The starting design is an antibody Fv that sits across loop, strand and helix residues of a thioredoxin-dependent peroxiredoxin from the PVC group, with the heavy chain supplying most of the interface.

Target sequence: MFASSKNSSFPIGSAAPAVTAIDHNGDAIDLGEALSEKLSLVFFYPKAHTPGCTQQACSLRDAFSLLQEKGVQVFGVSSDSPKSQKSFRDKNALPYTLISDKKSVIANAFGKSRWSRHAYLFNQGVLIWKDTHGATASQGEEAIAALKALGLY

Starting design: VH: EVQLVQSGAEVKKPGASVKVSCKASGYTFLGLRIHWVRQAPGQGLEWIGGINPVTGRTKYRRKFQGRVTMTADTSTSTVYMELSSLRSEDTAVYYCTRNGLIDGYYQLDYWGQGTLVTVSS VL: DVQVTQSPSSLSASVGDRVTITCRSSQSLLDSNGKNYLSWYLHKPGKAPQLLIYGASRRASGVPDRFSGSGSGTDFTLTISSLQPEDFATYYCLQNVYSPYTFGQGTKVEIK

Computed backbone of the complex, before any changes:
Amino acid sequence: MFASSKNSSFPIGSAAPAVTAIDHNGDAIDLGEALSEKLSLVFFYPKAHTPGCTQQACSLRDAFSLLQEKGVQVFGVSSDSPKSQKSFRDKNALPYTLISDKKSVIANAFGKSRWSRHAYLFNQGVLIWKDTHGATASQGEEAIAALKALGLY
Amino acid sequence: EVQLVQSGAEVKKPGASVKVSCKASGYTFLGLRIHWVRQAPGQGLEWIGGINPVTGRTKYRRKFQGRVTMTADTSTSTVYMELSSLRSEDTAVYYCTRNGLIDGYYQLDYWGQGTLVTVSS
Amino acid sequence: DVQVTQSPSSLSASVGDRVTITCRSSQSLLDSNGKNYLSWYLHKPGKAPQLLIYGASRRASGVPDRFSGSGSGTDFTLTISSLQPEDFATYYCLQNVYSPYTFGQGTKVEIK
């Protein structure tokens, strides 16, 4: 019994955490409220401006028109400052919101370490899919595959 | 196959309460909200409200606020709608329906068979 | 509340006729992403409502090709290109973007 399902600290079926955050413009966002309204993909990356995180974010950018057509909002989360997130967003022409989680409030609510790459899909505030071994260049394709497997595509 | 199966017809007196059940099967119950819609004799369809079965959060049409309570039991994949202080104008067929999602649209895609509630003195 | 108004309230038609039902919303149902949150339902006595059209123009699974939807913003149309005997029903539009969700008053289609 020891250790078997302990790392399911945020299991499928969980309610989205009631957290607030700062977006890439420095504006406050009620992330819990935003996740409660629509189908939402939240992806975590260790560090903006690095090759793996850039590949992940750009993969989602390249899939964004299709994700948006399927009703999916996209949020990227890391501990980078709002200014660094905005620079990352602008340099790579990312069309979605990046969130600065400098104090790891959001990461802690999801039960993840600062340096891990995770992806989570919420349907109106309910966690319906997660991947704790998040992709880099294929993240957009894997998000689409998740929608298909869930019958939401 | 997706199914929503409701409890049977009820006859009630004015002032009483009614609790209608809706058991879901054939899909992952936790992922989708359940809504309630009624139709009184000779009238159109009227949205009552909905419930998120995981969070228990509800939204009700204002005219039902204070008289309607929706609840969910995730262990049995069942939602309930209770309507209190019944009046003759509450006589209707009550439907539960699933708020499905495809192509970025939420829509009421599957419906229960309906439950006739008759309120008569 | 957003009001949606159907026209006509009832109509009589023969098998094979083209039937058109309109739905007008008091507020635009078009969101910033270009999606229209208007759906159409068929309802027969003793049966549950059946989804026909979602997103103003998208046919639900299993719905025959003779049913089509069009329109955007505030004005929407359901068309039955060739009415069949099984199409006797009351038809409802629904807006589901503003709380509370609101149905049109219904259009009863009767065969002549």
């Amino acid at each position: 019994m020891f250790a078997s399902s302990k790392n399911s600290s945020f299991p499928i079926g969980s309610a989205a955490p009631a957290v607030t955050a700062i977006d890439h413009n420095g504006d406050a966002i009620d992330l819990g409220e935003a996740l409660s309204e629509k189908l939402s993909l939240v992806f975590f990356y260790p560090k903006a401006h690095t090759p793996g995180c850039t590949q992940q974010a750009c993969s989602l950018r390249d899939a964004f028109s299709l994700l948006q057509e399927k009703g999916v909002q996209v949020f990227g989360v890391s501990s980078d400052s709002p200014k660094s997130q905005k620079s990352f967003r602008d340099k790579n022409a990312l069309p979605y919101t990046l969130i600065s989680d400098k104090k790891s409030v959001i990461a802690n609510a999801f039960g993840k370490s600062r340096w891990s790459r995770h992806a989570y899909l919420f349907n109106q505030g309910v966690l319906i899919w997660k991947d704790t071994h998040g992709a880099t260049a294929s993240q957009g394709e894997e998000a689409i595959a998740a929608l298909k497997a869930l019958g939401l595509y | 196959e997706v199914q929503l199966v409701q409890s049977g017809a009820e006859v009630k007196k004015p002032g009483a309460s009614v609790k209608v059940s809706c058991k879901a099967s054939g899909y992952t119950f936790l992922g989708l909200r359940i809504h309630w819609v009624r139709q009184a004799p000779g009238q159109g369809l009227e949205w009552i409200g909905g419930i998120n079965p995981v969070t228990g959060r509800t939204k009700y049409r204002r005219k039902f606020q204070g008289r309607v309570t929706m609840t969910a039991d995730t262990s049995t994949s069942t939602v309930y709608m209770e309507l209190s202080s019944l009046r003759s104008e509450d006589t209707a067929v009550y439907y539960c329906t699933r708020n499905g999602l495809i192509d970025g649209y939420y829509q009421l895609d599957y419906w229960g068979q309906g439950t006739l509630v008759t309120v008569s003195s | 509340d957003v009001q949606v108004t159907q026209s006509p309230s009832s109509l009589s038609a023969s098998v094979g006729d083209r039937v058109t039902i309109t739905c007008r919303s008091s507020q635009s149902l078009l969101d910033s992403n270009g999606k229209n949150y208007l759906s159409w339902y068929l309802h027969k006595p003793g049966k549950a409502p059946q989804l026909l059209i979602y997103g103003a123009s998208r046919r639900a699974s299993g719905v025959p090709d003779r049913f089509s939807g069009s329109g955007s913003g505030t004005d929407f149309t359901l068309t039955i290109s060739s009415l069949q005997p099984e199409d006797f029903a009351t038809y409802y539009c629904l807006q589901n973007v503003y709380s509370p969700y609101t149905f049109g008053q219904g259009t009863k289609v009767e065969i002549k």

Numbering is sequential along each chain and follows no antibody scheme. Binder residues are marked heavy or light, and the rest belong to the target. All structures and outcomes here are model-based predictions, and none has been tested experimentally.

The heavy chain gathers around target N123 and Q124. In CDR-H1, the backbone of heavy G31 hydrogen-bonds to N123, while heavy R33 lies against Q124 and bonds to the S36 backbone. In CDR-H2, heavy N52 bonds to the Q124 backbone, heavy V54 rests on V126, and heavy T55 meets A15. From CDR-H3, heavy Y106 lies against Q124 and bonds to N123 and the L39 backbone, and heavy L101 covers L39 and L152.

At the helix end formed by target Q68 to K70, heavy D103 makes a salt bridge with K70 and heavy G104 pairs with its backbone. Light N33 and light K35, in CDR-L1, engage Q68 and E69 respectively. Each step is compared with the parent sequence, meaning the best design up to that point.

## Step 1: heavy 54 and light 35

Heavy V54->I + light K35->Y ranks lower than the starting design, which remains the parent sequence. Isoleucine adds bulk where valine meets target V126, and tyrosine removes the lysine that bonds to the E69 backbone. The variant cannot be placed reliably on the target, so its contacts are unknown, and either replacement could be responsible.

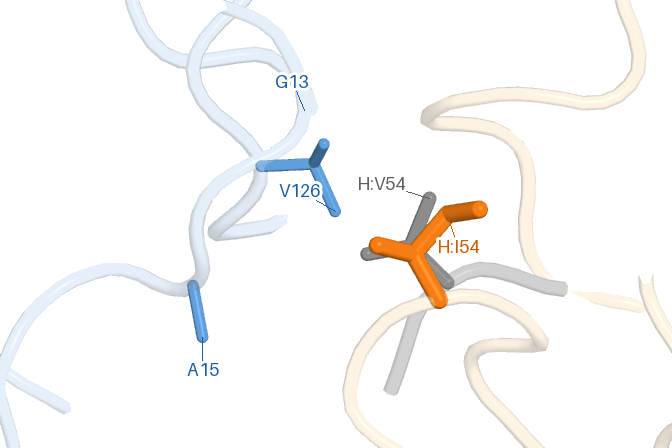
Heavy V54->I near target G13, A15 and V126, with the old side chain gray, the new one orange and target residues blue. These views use one predicted model apiece and draw its polar contacts as dashes; the description keeps to bonds found in a majority of the models.

## Step 2: heavy 106 and light 33

Heavy Y106->G + light N33->M also ranks lower. Glycine deletes the side chain that spans target L39, N123 and Q124, while methionine lacks the amide suited to bonding with Q68. No dependable arrangement emerges, so the loss of these interactions is only an inferred cause.

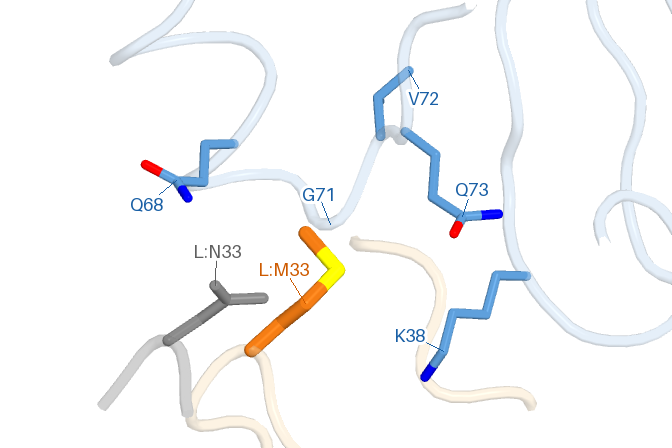
Light N33->M with target K38, Q68, G71, V72 and Q73.

## Step 3: heavy 106

On its own, heavy Y106->K ranks lower than the parent sequence. Lysine is long and can donate hydrogen bonds, but it has no flat ring to lay against target Q124. Its placement is unresolved, though the result suggests that reach and polarity cannot stand in for tyrosine's shape.

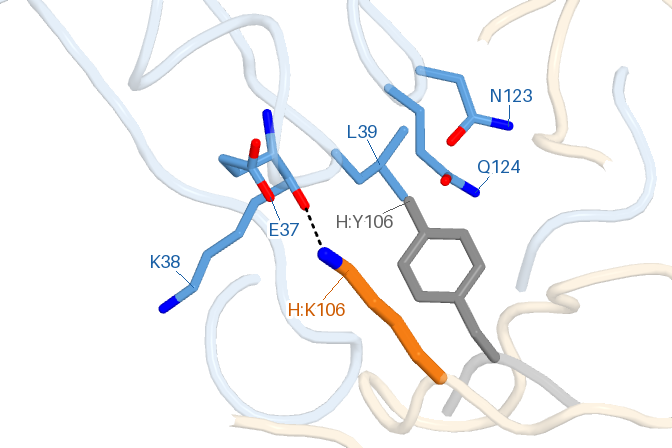
Heavy Y106->K among target E37, K38, L39, N123 and Q124.

## Step 4: heavy 103 and 106

With heavy D103->E + heavy Y106->T, the design ranks lower. Glutamate keeps the charge that pairs with target K70 but carries it farther out. Threonine keeps a hydroxyl, probably on too short a side chain to link L39 and N123. The modelled complex is too uncertain to confirm either effect.

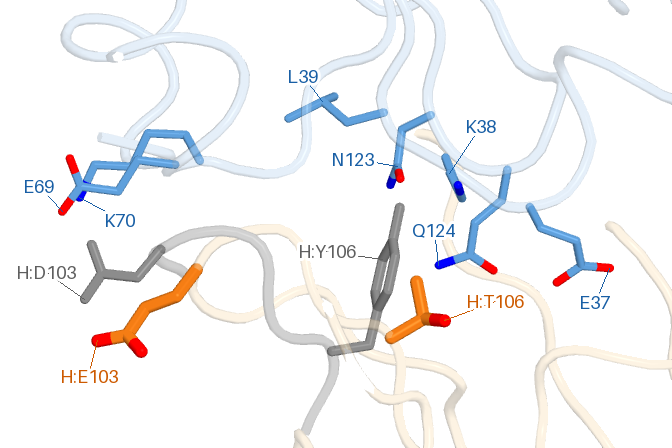
Heavy D103->E + heavy Y106->T with target residues including L39, K70, N123 and Q124.

## Step 5: heavy 106

Heavy Y106->R gives another lower-ranking design. Arginine offers a flat, hydrogen-bonding end group, yet no clear binding geometry results. Like lysine, it brings flexibility and positive charge, which may suit the space between target L39 and Q124 less well than a rigid, neutral ring.

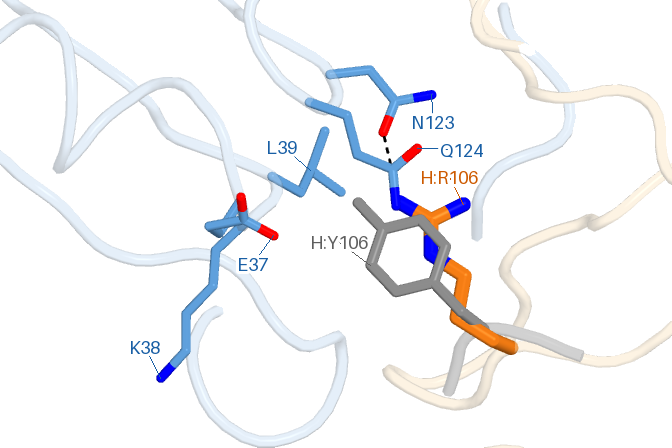
Heavy Y106->R beside target E37, K38, L39, N123 and Q124.

## Step 6: heavy 55 and light 35

The pair heavy T55->S + light K35->N ranks lower. Serine gives up a methyl group at the contact with target A15, and asparagine shortens and neutralizes the side chain lying along E69. Either could loosen the fit, but there is no trustworthy structure to show it.

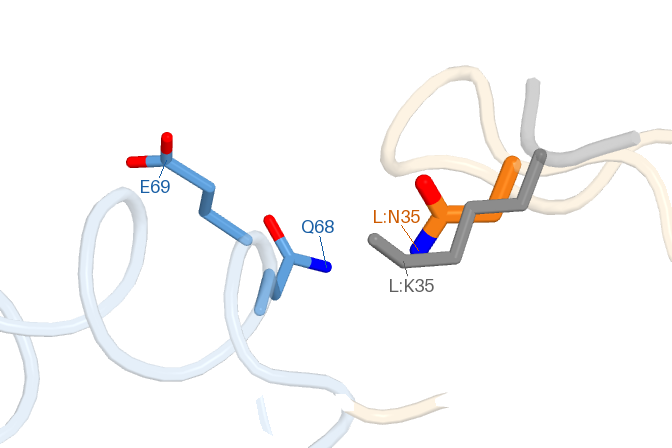
Light K35->N next to target Q68 and E69.

## Step 7: heavy 101 and light 35

Heavy L101->F + light K35->R ranks lower, leaving the starting design as the parent sequence. Both replacements preserve chemical character while adding bulk, one against target L39 and L152 and the other against E69. A shape mismatch is plausible, although the docking is uncertain and neither replacement is isolated.

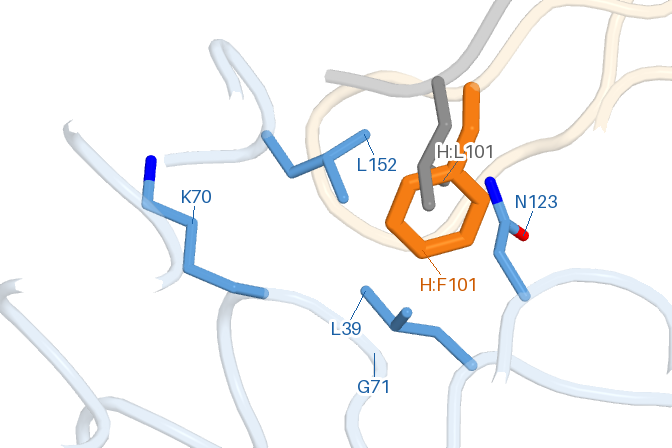
Heavy L101->F with target L39, K70, G71, N123 and L152.

## Step 8: heavy 33

Heavy R33->K ranks far higher and becomes the parent sequence. Lysine keeps the hydrogen bond to the target S36 backbone and the contact with Q124, and adds a salt bridge to E37. Nearby, the backbone of heavy G31 gains a bond to Q124.

The charge is unchanged, so the benefit probably comes from geometry. Lysine's compact ammonium group seems able to serve S36 and E37 together, which arginine's broad guanidinium group does not do here.

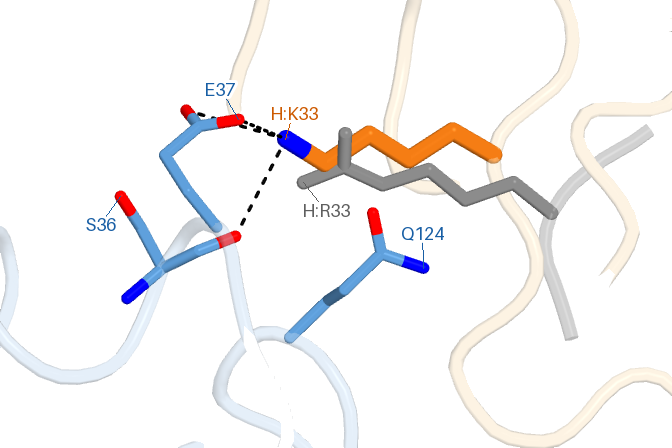
Heavy R33->K with target S36, E37 and Q124.

## Step 9: heavy 31

Against the new parent sequence, heavy G31->L ranks lower. Leucine picks up a hydrophobic contact with target I128, but its backbone bonds to N123 in place of Q124. Glycine may let the loop settle in a way that is worth more than the added contact.

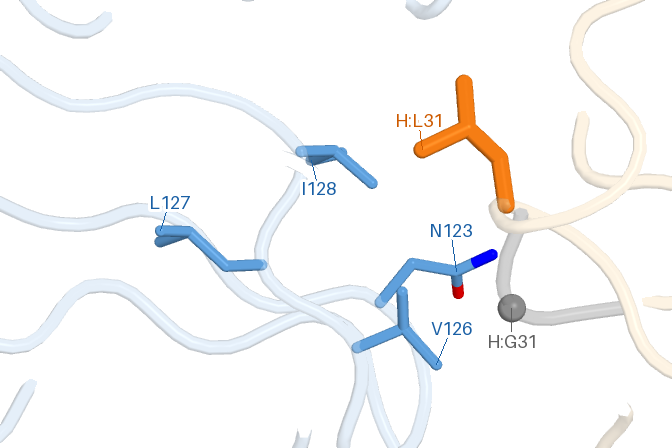
Heavy G31->L near target N123, V126, L127 and I128.

## Step 10: heavy 32 and 106

Heavy L32->D + heavy Y106->N ranks lower. Where leucine only grazes target N123 and Q124, aspartate hydrogen-bonds to both. Asparagine, however, trades the tyrosine's contacts with K38, L39, N123 and Q124 for a bond to the E37 backbone.

Elsewhere, the backbones of heavy L30 and heavy N99 gain bonds to N123 and Q124 respectively, and heavy K59 gains a salt bridge to E33, while heavy G31 loses its bond to Q124. The new polar contacts apparently do not repay the missing ring, or perhaps the cost of burying an aspartate.

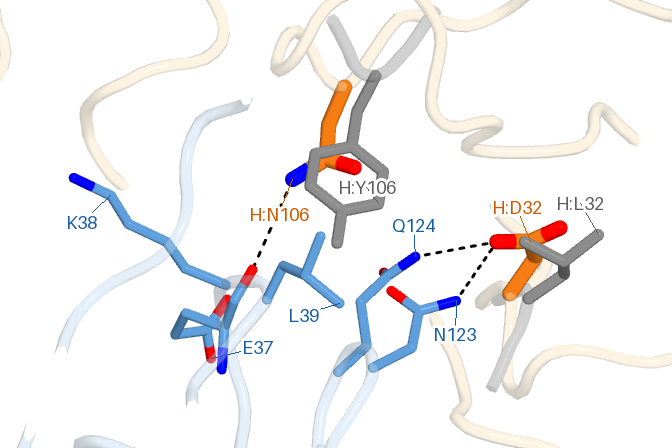
Heavy L32->D + heavy Y106->N among target E37, K38, L39, N123 and Q124.

## Step 11: heavy 31 and 52

Combining heavy G31->A + heavy N52->S produces a design that ranks far lower. Both original residues hydrogen-bond to target Q124. Alanine restricts backbone freedom and serine has less reach than asparagine, so either might disturb the hold on that loop. The variant has no reliable placement in which to check this.

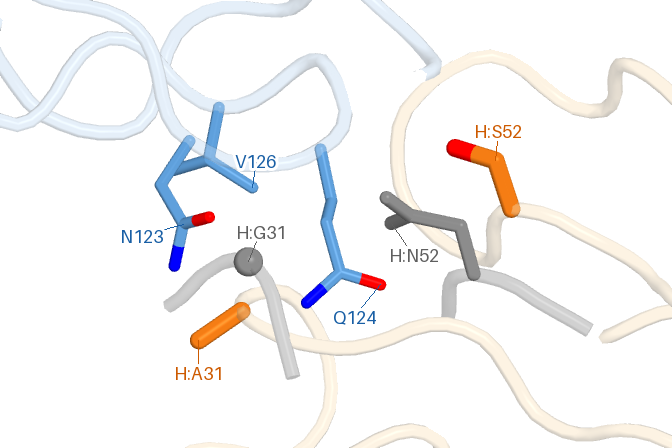
Heavy G31->A + heavy N52->S around target N123, Q124 and V126.

## Step 12: heavy 32 and 54

Heavy L32->H + heavy V54->T likewise ranks far lower. Histidine only brushes target Q124, and threonine still rests on V126. The backbones of heavy K33 and heavy N99 even gain bonds to Q124, and heavy K59 forms a salt bridge with E33. These contacts do not explain the drop. Putting polar groups at formerly hydrophobic positions is one possible cost.

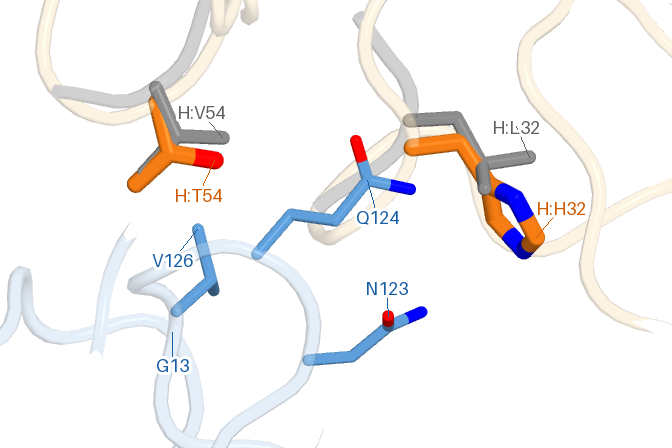
Heavy L32->H + heavy V54->T with target G13, N123, Q124 and V126.

## Step 13: light 33

With light N33->R, the design ranks lower. Arginine still lies against target Q68, but its hydrogen bond now goes to that residue's backbone. Across the interface, heavy G31 loses its bond to Q124, which suggests that the longer side chain shifts how the Fv sits.

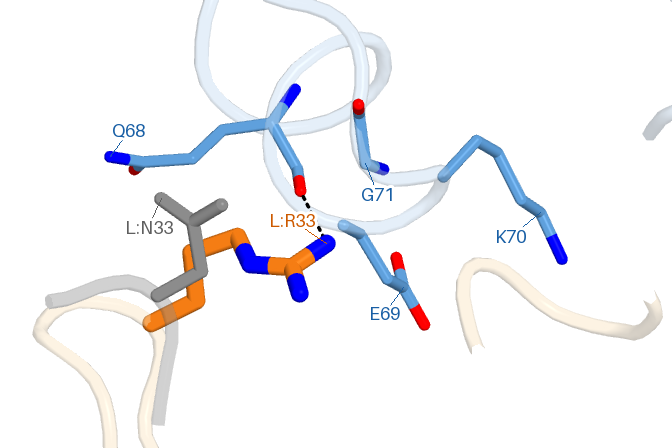
Light N33->R beside target Q68, E69, K70 and G71.

## Step 14: heavy 30

Heavy L30->A ranks lower. Leucine leans on target G13, whereas alanine makes only a glancing contact with V126. The bond from heavy G31 to Q124 and the salt bridge from heavy K33 to E37 both disappear, so the leucine's bulk may help position the rest of CDR-H1.

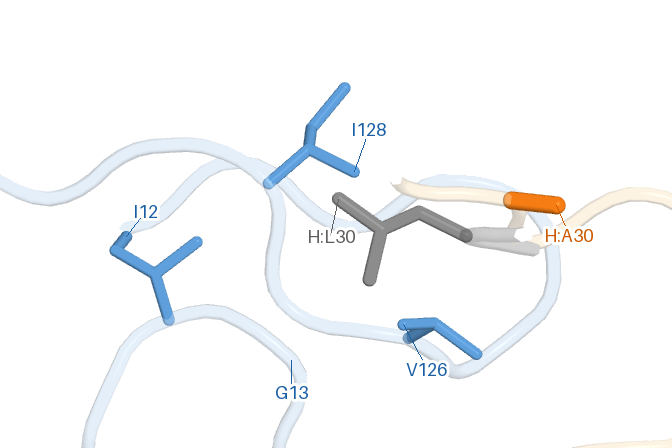
Heavy L30->A near target I12, G13, V126 and I128.

## Step 15: heavy 102 and light 100

Heavy I102->L + light P100->L ranks higher, and both replacements join heavy K33 in the parent sequence. Neither position, in CDR-H3 and CDR-L3 respectively, keeps a consistent contact with the target before or after. The backbone of heavy L30 does gain a bond to target N123. The benefit is probably indirect, through loop shape or packing within the Fv, and cannot be assigned to either replacement alone.

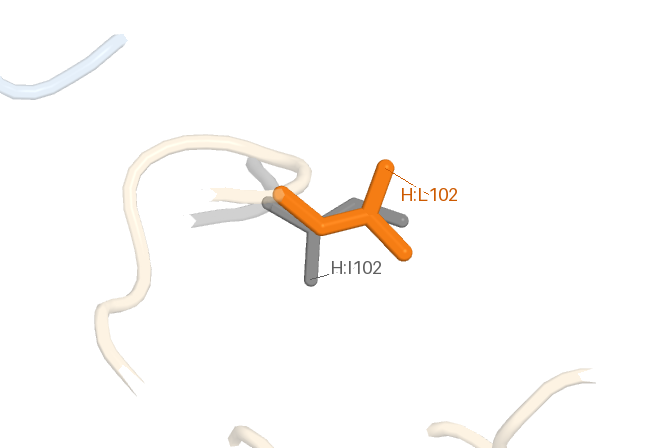
Heavy I102->L, with no target residue close enough to be drawn.

## Step 16: light 35

Light K35->Y ranks far lower, and the parent sequence stands. Lysine lies along target E69 and bonds to its backbone, whereas the tyrosine variant finds no convincing position on the target. Unlike step 1, this isolates the replacement, and it suggests that a slender, positive side chain suits this helix end better than a neutral ring.

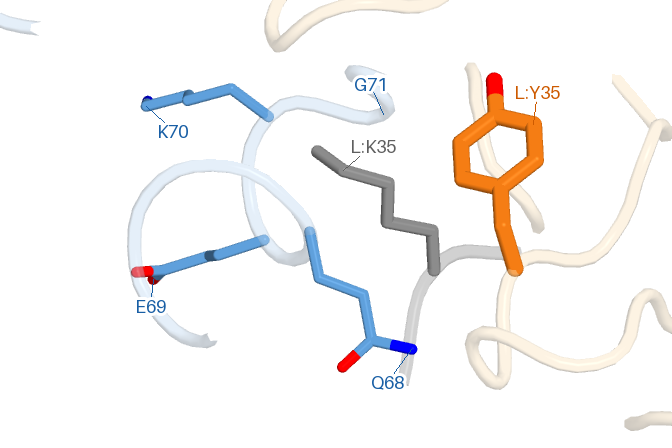
Light K35->Y with target Q68, E69, K70 and G71.

## The resulting design

The best design comes from step 15 and carries heavy R33->K + heavy I102->L + light P100->L. It ranks far higher than the start, and its interface is predicted with moderate confidence.

Final design: VH: EVQLVQSGAEVKKPGASVKVSCKASGYTFLGLKIHWVRQAPGQGLEWIGGINPVTGRTKYRRKFQGRVTMTADTSTSTVYMELSSLRSEDTAVYYCTRNGLLDGYYQLDYWGQGTLVTVSS VL: DVQVTQSPSSLSASVGDRVTITCRSSQSLLDSNGKNYLSWYLHKPGKAPQLLIYGASRRASGVPDRFSGSGSGTDFTLTISSLQPEDFATYYCLQNVYSLYTFGQGTKVEIK

Most starting contacts persist. In addition, heavy L30 nestles against target I12 and I128, heavy R57 touches S36 and forms a salt bridge with E33, and light S99 hydrogen-bonds to E37. The links from heavy D103 and heavy G104 to K70 no longer appear, and light N33 touches Q68 without its hydrogen bond.

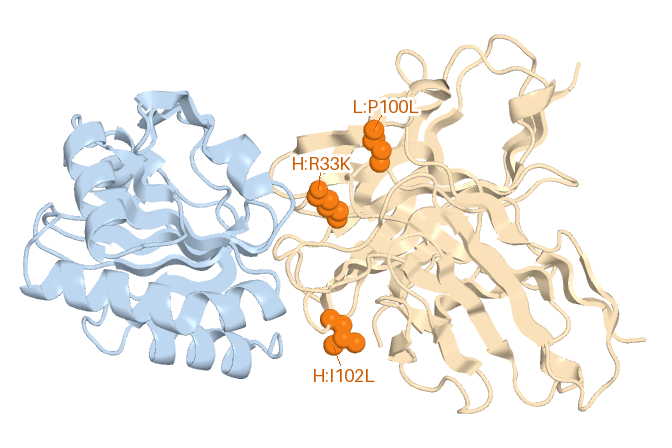
The whole final complex, with the target pale blue, the binder pale orange and side chains that differ from the start as orange spheres.

## What this target wants

The predictions favor an interface centered on target N123 and Q124, held by tyrosine at heavy 106, glycine at heavy 31 and asparagine at heavy 52, though that asparagine is only varied as part of a pair. The clearest gain comes from lysine at heavy 33, which connects this center to S36 and E37.

Around the center, the favored design places aliphatic side chains on hydrophobic target residues: leucine at heavy 30 and heavy 101, and valine at heavy 54. Of these, only heavy 30 is varied alone. At Q68 and E69, the predictions prefer a short amide at light 33 and lysine at light 35. Leucines at heavy 102 and light 100 help as a pair without steady target contact.

The predictions argue against replacing the heavy 106 ring with small or positive side chains, enlarging heavy 31, trimming heavy 30, or putting arginine at light 33 or tyrosine at light 35. Polar residues at heavy 32 also deserve caution, since both designs carrying one rank lower despite gaining new hydrogen bonds.